# Designing a nanobody against a Klebsiella type 4 pilin

The target is the major pilin of a Klebsiella type 4 pilus, the subunit that repeats to build the filament. The sequence used here may represent just one domain.

Target sequence: MAASSFTISYSDVPNSVCIKLISAVESSFYNIYVSNQKGINGSGESAGKNYGTVVKQNGAGTDITLMTSTCNSGGQNNRIVFLAL

The binder is a nanobody of 125 residues, starting from this sequence: QVQLVESGGGSVQAGGSLRLSCAASGKTSDLKLMGWFRQAPGKEREGVAALLTFVGLPYYADSVKGRFTVSLDNAKNTVYLQMNSLKPEDTALYYCAASRTVKPRPRGGFEMDYWGQGTQVTVSA

Predicted starting complex, target first:
Amino acid sequence: MAASSFTISYSDVPNSVCIKLISAVESSFYNIYVSNQKGINGSGESAGKNYGTVVKQNGAGTDITLMTSTCNSGGQNNRIVFLAL
Amino acid sequence: QVQLVESGGGSVQAGGSLRLSCAASGKTSDLKLMGWFRQAPGKEREGVAALLTFVGLPYYADSVKGRFTVSLDNAKNTVYLQMNSLKPEDTALYYCAASRTVKPRPRGGFEMDYWGQGTQVTVSA
């Protein structure tokens, strides 16, 4: 488990979908990041990359206020990275 | 509690197209994930495509991106896989799968709660 990790990411995510998606799945992922970066949807990210604002950290509960403000400030162009261990 | 029935498999020459269908019945209202896996002889079963049904966002394996499209007809509880530009490497038994949760697998793709019996796709050179 700890020897391998897995990421899935989506770009161009509207703020309402950003909030809805993260709220629905956050318990299944170790870290969640939100940014305005561009990238390939549905693929893993390179290790060690800065994925943006950390809205869920190290298995702790999702920071709802930060998630909401970050998704809203991203407008129609959020990129979300989900990391699982 | 959920039954999945695939259809649309068959034989096609390389470059051709097929459309798979998977009808879901039973307690389907809380499914969050529906998708497709495949298994060729002697290989591990691999995820092909999936749809996070509640937000309409797809997932695709790298080997099928740009060629396959997953979609859902909510009224019929039916997920489709449109397979274009088929290659011999796409030959496999294709399974419909569904889940009430979105749980990643350690090696990629998602854990699934329910499985269909599979439909054969054969792509000849």

The site is a largely hydrophobic patch where a target helix, carrying Val17, Lys20, Leu21, Ala24, Val25 and Ser28, lies beside strands bearing Phe6, Ile8, Tyr10 and Ala84, with loop residues such as Phe29 around them. The nanobody approaches mainly with its CDR2 and CDR3 loops. Both chains are numbered sequentially, with no antibody numbering scheme.

All structures and binding effects here come from computation, not from measurement. Each candidate makes one or more swaps in the binder and is compared with the incumbent, the best design so far, which is initially the starting sequence.

1. What follows from L57I/P104V/F110G, when CDR2's Leu57 rests on target Tyr10, and CDR3 sets Pro104 against target Phe6, Phe29 and Ala84 and Phe110 against Ile8? The modelled interface deteriorates sharply, and the starting design stays. No reliable pose emerges. Three hydrophobic contacts are disturbed at once, one by deleting an aromatic ring, so the blame cannot be assigned to a single swap.

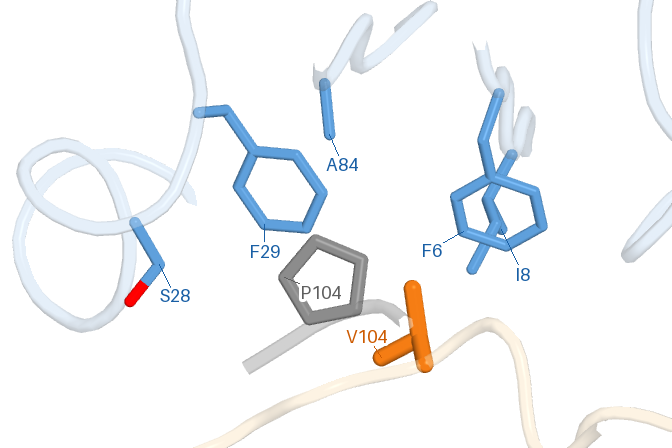
P104V is overlaid on the earlier pose near target Phe6, Phe29 and Ala84, with the old side chain gray, the new one orange and target residues blue. Dashes in these pictures mark polar contacts in a single prediction; the text goes by what most predictions agree on, which may be fewer bonds.

2. Pro106 in CDR3 only grazes target Phe6, so what does P106Y do? The modelled interface holds about level, and the swap is not kept. The tyrosine merely brushes target Ser4, while binder Tyr59 picks up a contact with Ile8. This position probably lies at the rim, where a ring has little surface to cover.

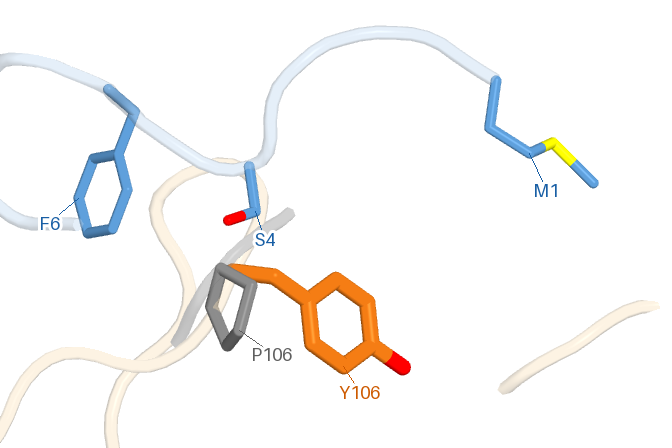
P106Y is shown with target Met1, Ser4 and Phe6.

3. How does L57V/Y59G/G109R fare, given that Leu57 leans on target Tyr10, Tyr59 in CDR2 skims Tyr10 and Gly42, and Gly109 in CDR3 skims Phe6? It is dropped after a severe deterioration of the modelled interface. The binder has no dependable placement. Shrinking two side chains may leave Tyr10 uncovered, and arginine brings charge near a hydrophobic patch, but these effects cannot be separated.

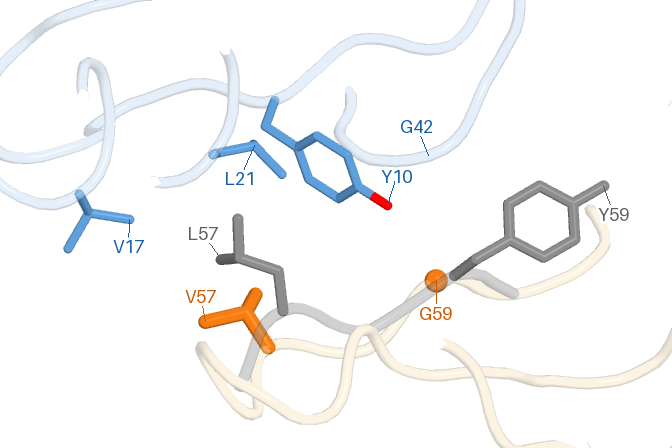
L57V and Y59G are overlaid on the earlier pose beside target Tyr10, Val17, Leu21 and Gly42.

4. In CDR2, Pro58 makes a backbone hydrogen bond to target Tyr10; what happens with P58L? The modelled interface deteriorates badly, so proline stays. There is no trustworthy pose to inspect. Leucine has the same backbone carbonyl to offer, which suggests that its bulk or its effect on the loop's shape is the trouble.

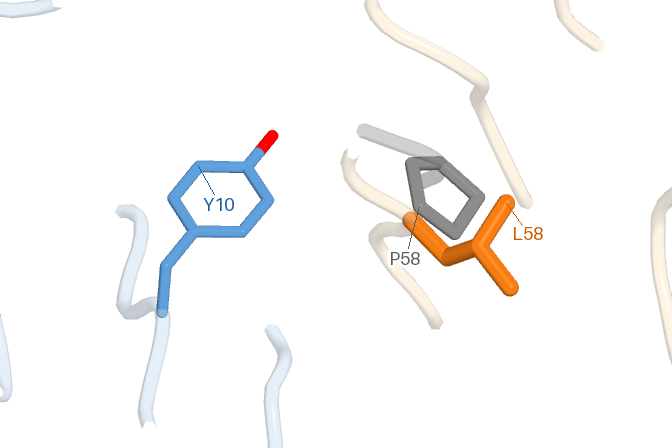
P58L is shown beside target Tyr10.

5. What comes of F110W, which enlarges the CDR3 ring lying on target Ile8? The incumbent stands, because the modelled interface deteriorates. Tryptophan reaches target Tyr10 and Phe29 as well as Ile8, but binder Pro58 loses its hydrogen bond to Tyr10. The larger ring may crowd a residue that CDR2 also uses, so extra contacts need not mean a better fit.

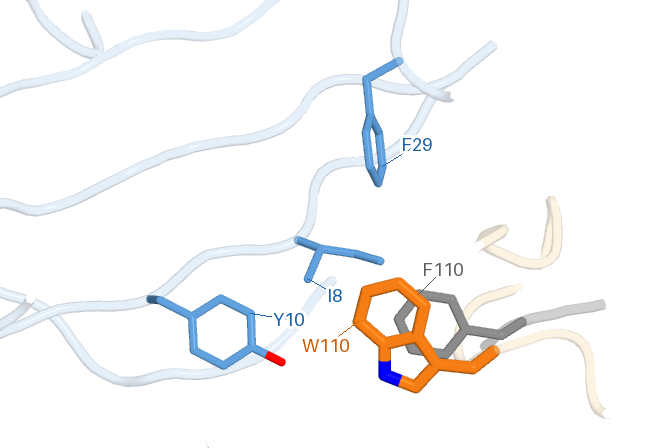
F110W is shown among target Ile8, Tyr10 and Phe29.

6. Gly109 has only a glancing contact with target Phe6, so how does G109I play out? The modelled interface deteriorates and the candidate is set aside. Isoleucine finds no lasting partner, and the bond from binder Pro58 to target Tyr10 disappears. Glycine may allow a CDR3 backbone shape that a branched residue resists.

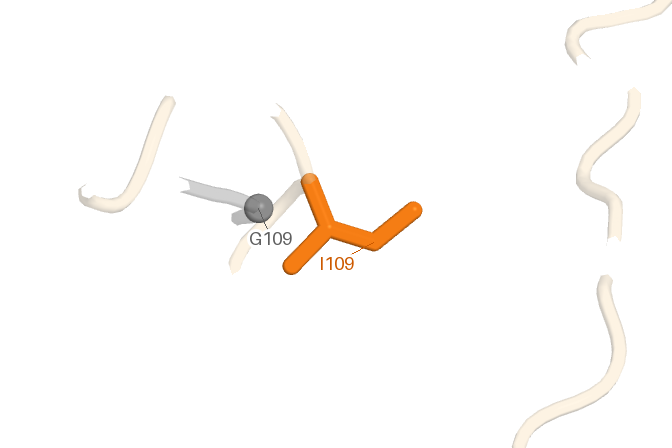
G109I is shown with no target residue near enough to draw.

7. What is the effect of P104I alone, where proline nestles against target Phe6, Phe29 and Ala84? Proline is retained, as the modelled interface deteriorates. Isoleucine touches the same three residues, so the contacts do not explain the loss. Proline's compact ring may fit more closely or hold CDR3 in shape.

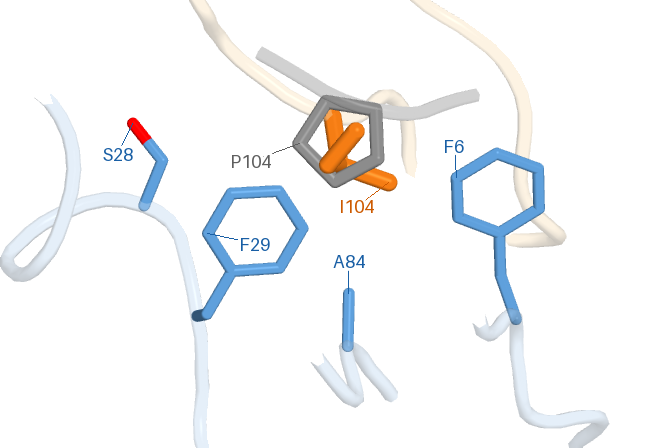
P104I is shown with target Phe6, Ser28, Phe29 and Ala84.

8. And what of P104M, which offers a longer, flexible chain to that same Phe6, Phe29 and Ala84 cluster? Here the modelled interface deteriorates steeply, and the incumbent remains. The complex yields no credible pose. Isoleucine and methionine are both hydrophobic, so this spot seems to need proline's shape or rigidity as well.

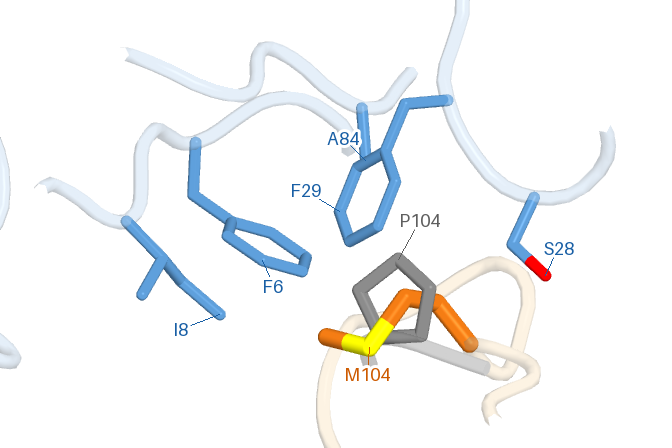
P104M is shown near target Phe6, Ile8, Phe29 and Ala84.

9. Where does L52W/P58G/G108L lead, when Leu52 in CDR2 just reaches target Tyr10 and Leu21, Pro58 bonds to Tyr10, and Gly108 in CDR3 grazes Phe6? The modelled interface improves, and all three swaps enter the new incumbent. Trp52 hydrogen-bonds to target Tyr10 and packs against Tyr10, Leu21 and Val25. Gly58 gives up the backbone bond, and Leu108 makes no steady contact. Elsewhere, binder Val102 and Pro106 gain packing on target Ser28 and Phe6 respectively, while binder Val55 leaves Leu21. The indole plausibly fills space between helix and strand, though this candidate alone cannot apportion the credit.

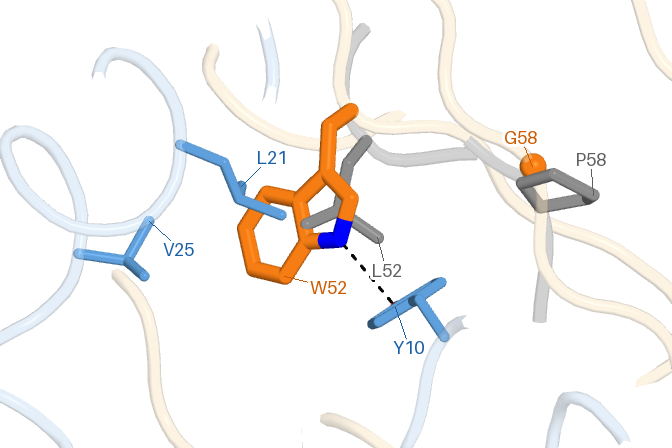
L52W and P58G are shown with target Tyr10, Leu21 and Val25.

10. Phe54 in CDR2 covers target Lys20, Leu21 and Ala24, while Arg105 and Gly109 in CDR3 brush Phe6 and Ile8 respectively; how does F54Y/R105P/G109S compare? The modelled interface deteriorates drastically, and none of the swaps survives. No pose is predicted with confidence. A hydroxyl against the helix could be costly, as could two changes to CDR3's backbone freedom, and the cause stays unresolved.

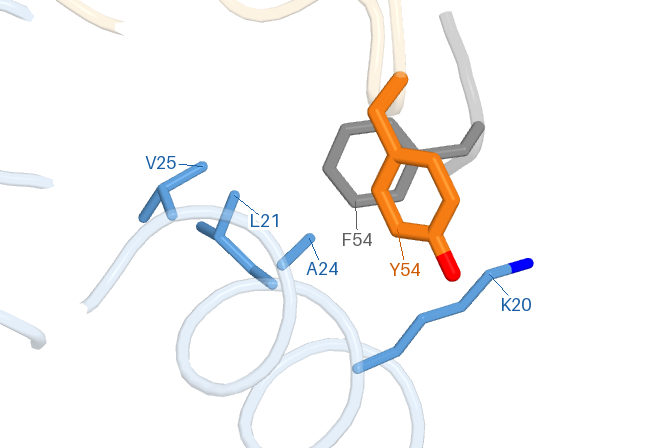
F54Y is shown beside target Lys20, Leu21, Ala24 and Val25.

11. What about F54L/V102F/R105K, with Phe54 on that same stretch of helix, Arg105 skimming target Phe6, and CDR3's Val102 touching target Val25, Ser28 and Phe29 and bonding through its backbone to Ser28? A steep deterioration of the modelled interface rules it out. Leu54 holds only Lys20, Phe102 keeps Val25 and the hydrogen bond but loses its other packing, and Lys105 remains marginal. Binder Trp52 gains target Phe29 and Phe82, and binder Val55 regains Leu21. These gains apparently cannot offset the thinner packing at positions 54 and 102.

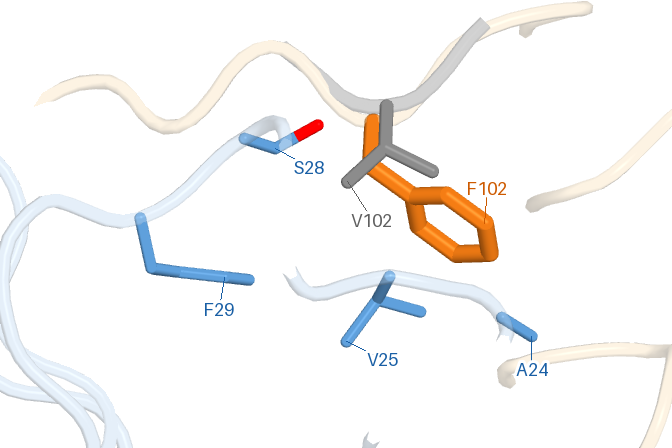
V102F is shown with target Ala24, Val25, Ser28 and Phe29.

12. Leu57 packs against target Tyr10 alone, so what does L57W bring? The modelled interface improves, making this candidate the incumbent. Trp57 keeps Tyr10 and extends over target Val13, Pro14 and Val17. Binder Asp62, in the framework, also gains target Ile40, and binder Pro104 gains Ser28. The broad ring probably covers a nonpolar surface at the start of the helix that leucine is too small to span.

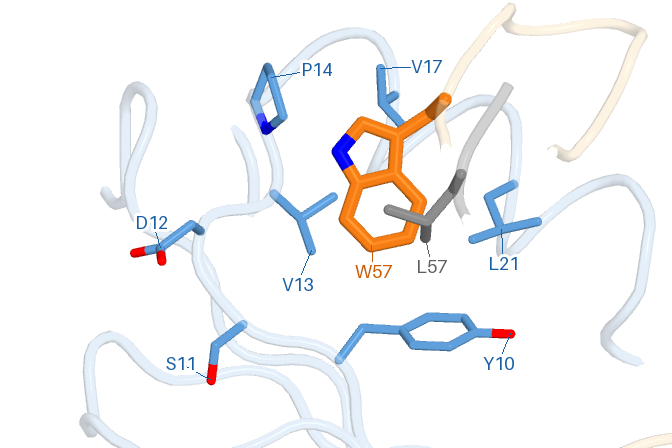
L57W is shown with target Tyr10, Val13, Pro14, Val17 and their neighbours.

13. What happens when W52I replaces the indole that bonds to target Tyr10 and packs on Tyr10, Leu21 and Val25? The modelled interface deteriorates greatly, and Trp52 stays. Isoleucine scarcely reaches Leu21, and the binder shifts. Its Phe54 leaves target Leu21 and Ala24 and its Trp57 leaves Tyr10, despite new contacts from binder Tyr59 and Pro104. This single swap suggests that Trp52 seats the whole of CDR2.

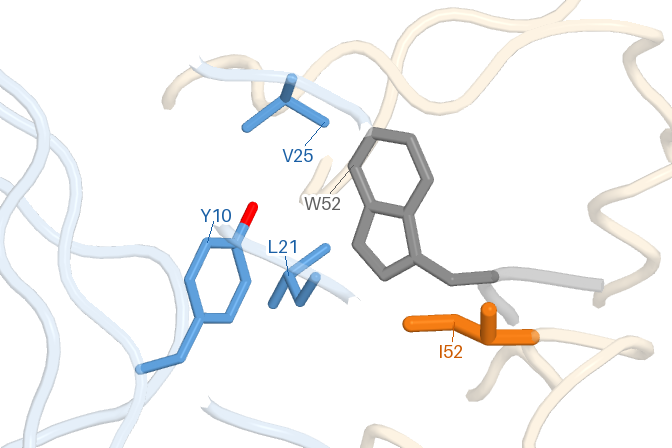
W52I is shown with target Tyr10, Leu21 and Val25.

14. In the incumbent, Phe54 lies on target Leu21 and Ala24; how does F54A fare? It is discarded, with the modelled interface deteriorating sharply. Alanine keeps no stable contact. Binder Trp57 picks up Leu21, but binder Val55 loses target Val17. A methyl group presumably cannot cover the helix face as the ring does.

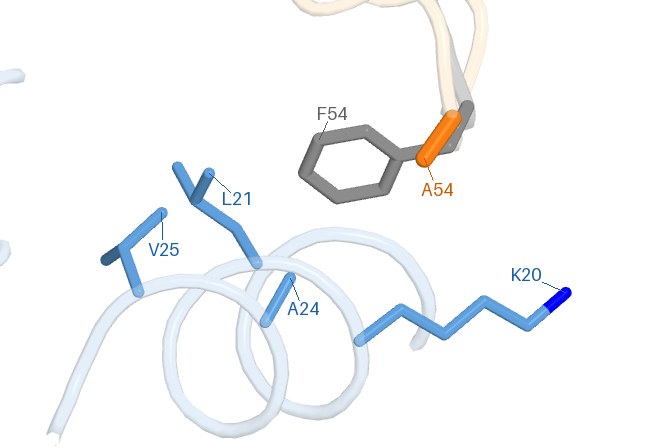
F54A is shown beside target Lys20, Leu21, Ala24 and Val25.

15. What results from W52D/F54Y/Y59L, given that Trp52 engages target Tyr10, Leu21 and Val25, Phe54 covers Leu21 and Ala24, and Tyr59 now packs on Tyr10? The modelled interface deteriorates severely, leaving the incumbent in place. Asp52 only grazes Leu21, Tyr54 packs on target Lys20 instead, and Leu59 moves to target Ile8. Binder Asp62, Pro104 and Phe110 lose target Ile40, Ser28 and Phe29 respectively. A small, charged residue in a hydrophobic space is a likely culprit, although all three swaps give up packing partners.

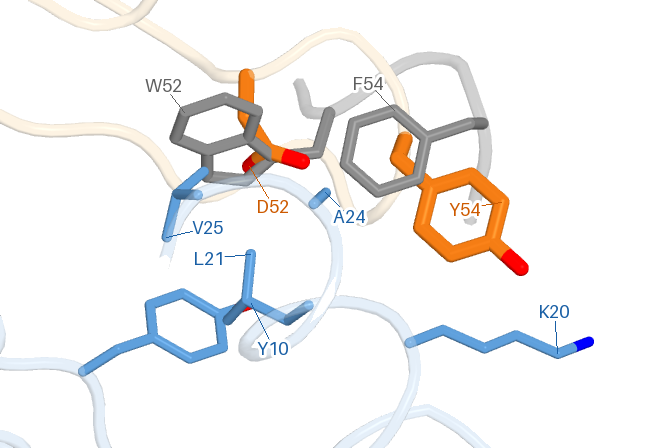
F54Y and W52D are shown with target Tyr10, Lys20, Leu21, Ala24 and Val25.

16. How does W52Y compare, putting another aromatic hydrogen-bond donor where tryptophan meets target Tyr10, Leu21 and Val25? Tryptophan is kept, for the modelled interface deteriorates heavily. Tyrosine preserves the bond and the packing on Tyr10 and Leu21 but misses Val25. Binder Pro104 also loses target Ser28, and binder Phe110 loses Phe29. The hydrogen bond seems insufficient without the indole's full breadth.

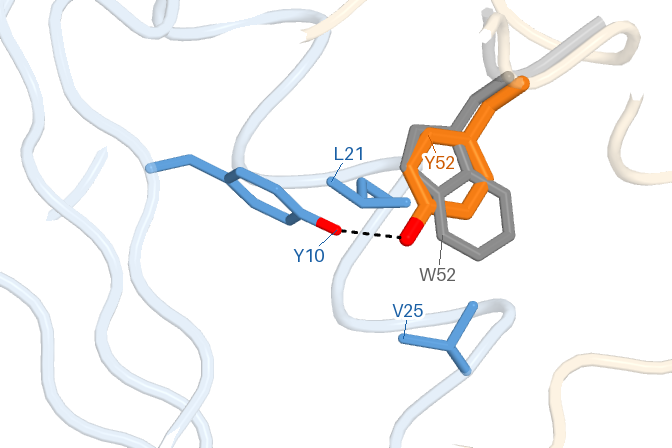
W52Y is shown with target Tyr10, Leu21 and Val25.

17. What does F54K do in place of the ring on target Leu21 and Ala24? The modelled interface deteriorates by a wide margin, and the swap is rejected. Lysine settles on nothing, and as with alanine, binder Trp57 gains Leu21 while binder Val55 loses Val17. Repulsion from target Lys20 may contribute, but the shared pattern points to the missing ring.

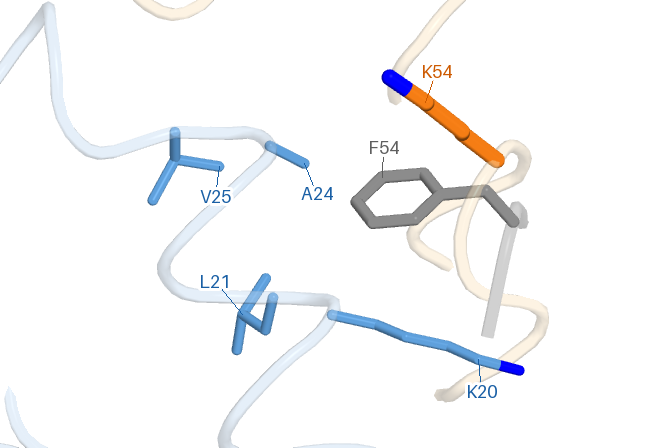
F54K is shown beside target Lys20, Leu21, Ala24 and Val25.

The best design overall is candidate 12, which carries L52W/L57W/P58G/G108L. Its modelled interface is confidently predicted and greatly improved over the start.

Final sequence: QVQLVESGGGSVQAGGSLRLSCAASGKTSDLKLMGWFRQAPGKEREGVAALWTFVGWGYYADSVKGRFTVSLDNAKNTVYLQMNSLKPEDTALYYCAASRTVKPRPRLGFEMDYWGQGTQVTVSA

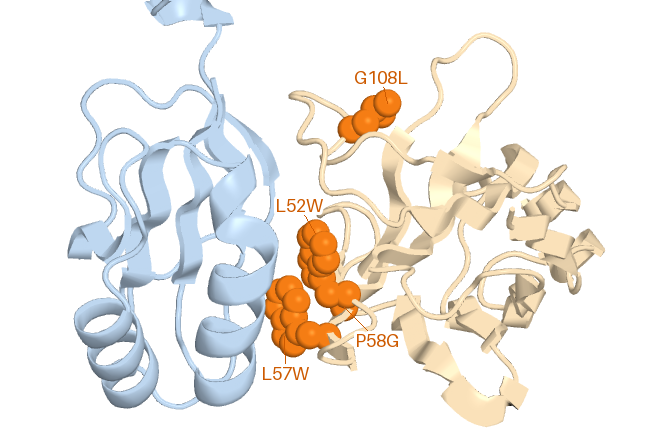
The final complex is shown with the target pale blue, the binder pale orange and the side chains that differ from the start as orange spheres.

Against this target, the predictions favor broad aromatic side chains in CDR2. Binder position 52 prefers tryptophan, which bonds to target Tyr10 and spans Leu21 and Val25. Position 57 favors a second tryptophan, reaching from Tyr10 over Val13, Pro14 and Val17. Position 54 does best with phenylalanine on Leu21 and Ala24. Binder Val55, Tyr59 and Asp62 add supporting contacts, though none is tested alone.

In CDR3, the predictions favor keeping the original fit: proline at 104 against target Phe6, Phe29 and Ala84, phenylalanine at 110 on Ile8 and Phe29, and glycine at 109. Binder Val102 contributes packing on Val25 and a backbone bond to Ser28. Position 106 tolerates tyrosine without gain, and the separate worth of Gly58 and Leu108 is unknown.

The predictions argue against smaller or charged residues at 52 and 54, leucine at 58, and extra bulk at 104, 109 or 110. Added size appears to pay only where the target has uncovered hydrophobic surface to receive it.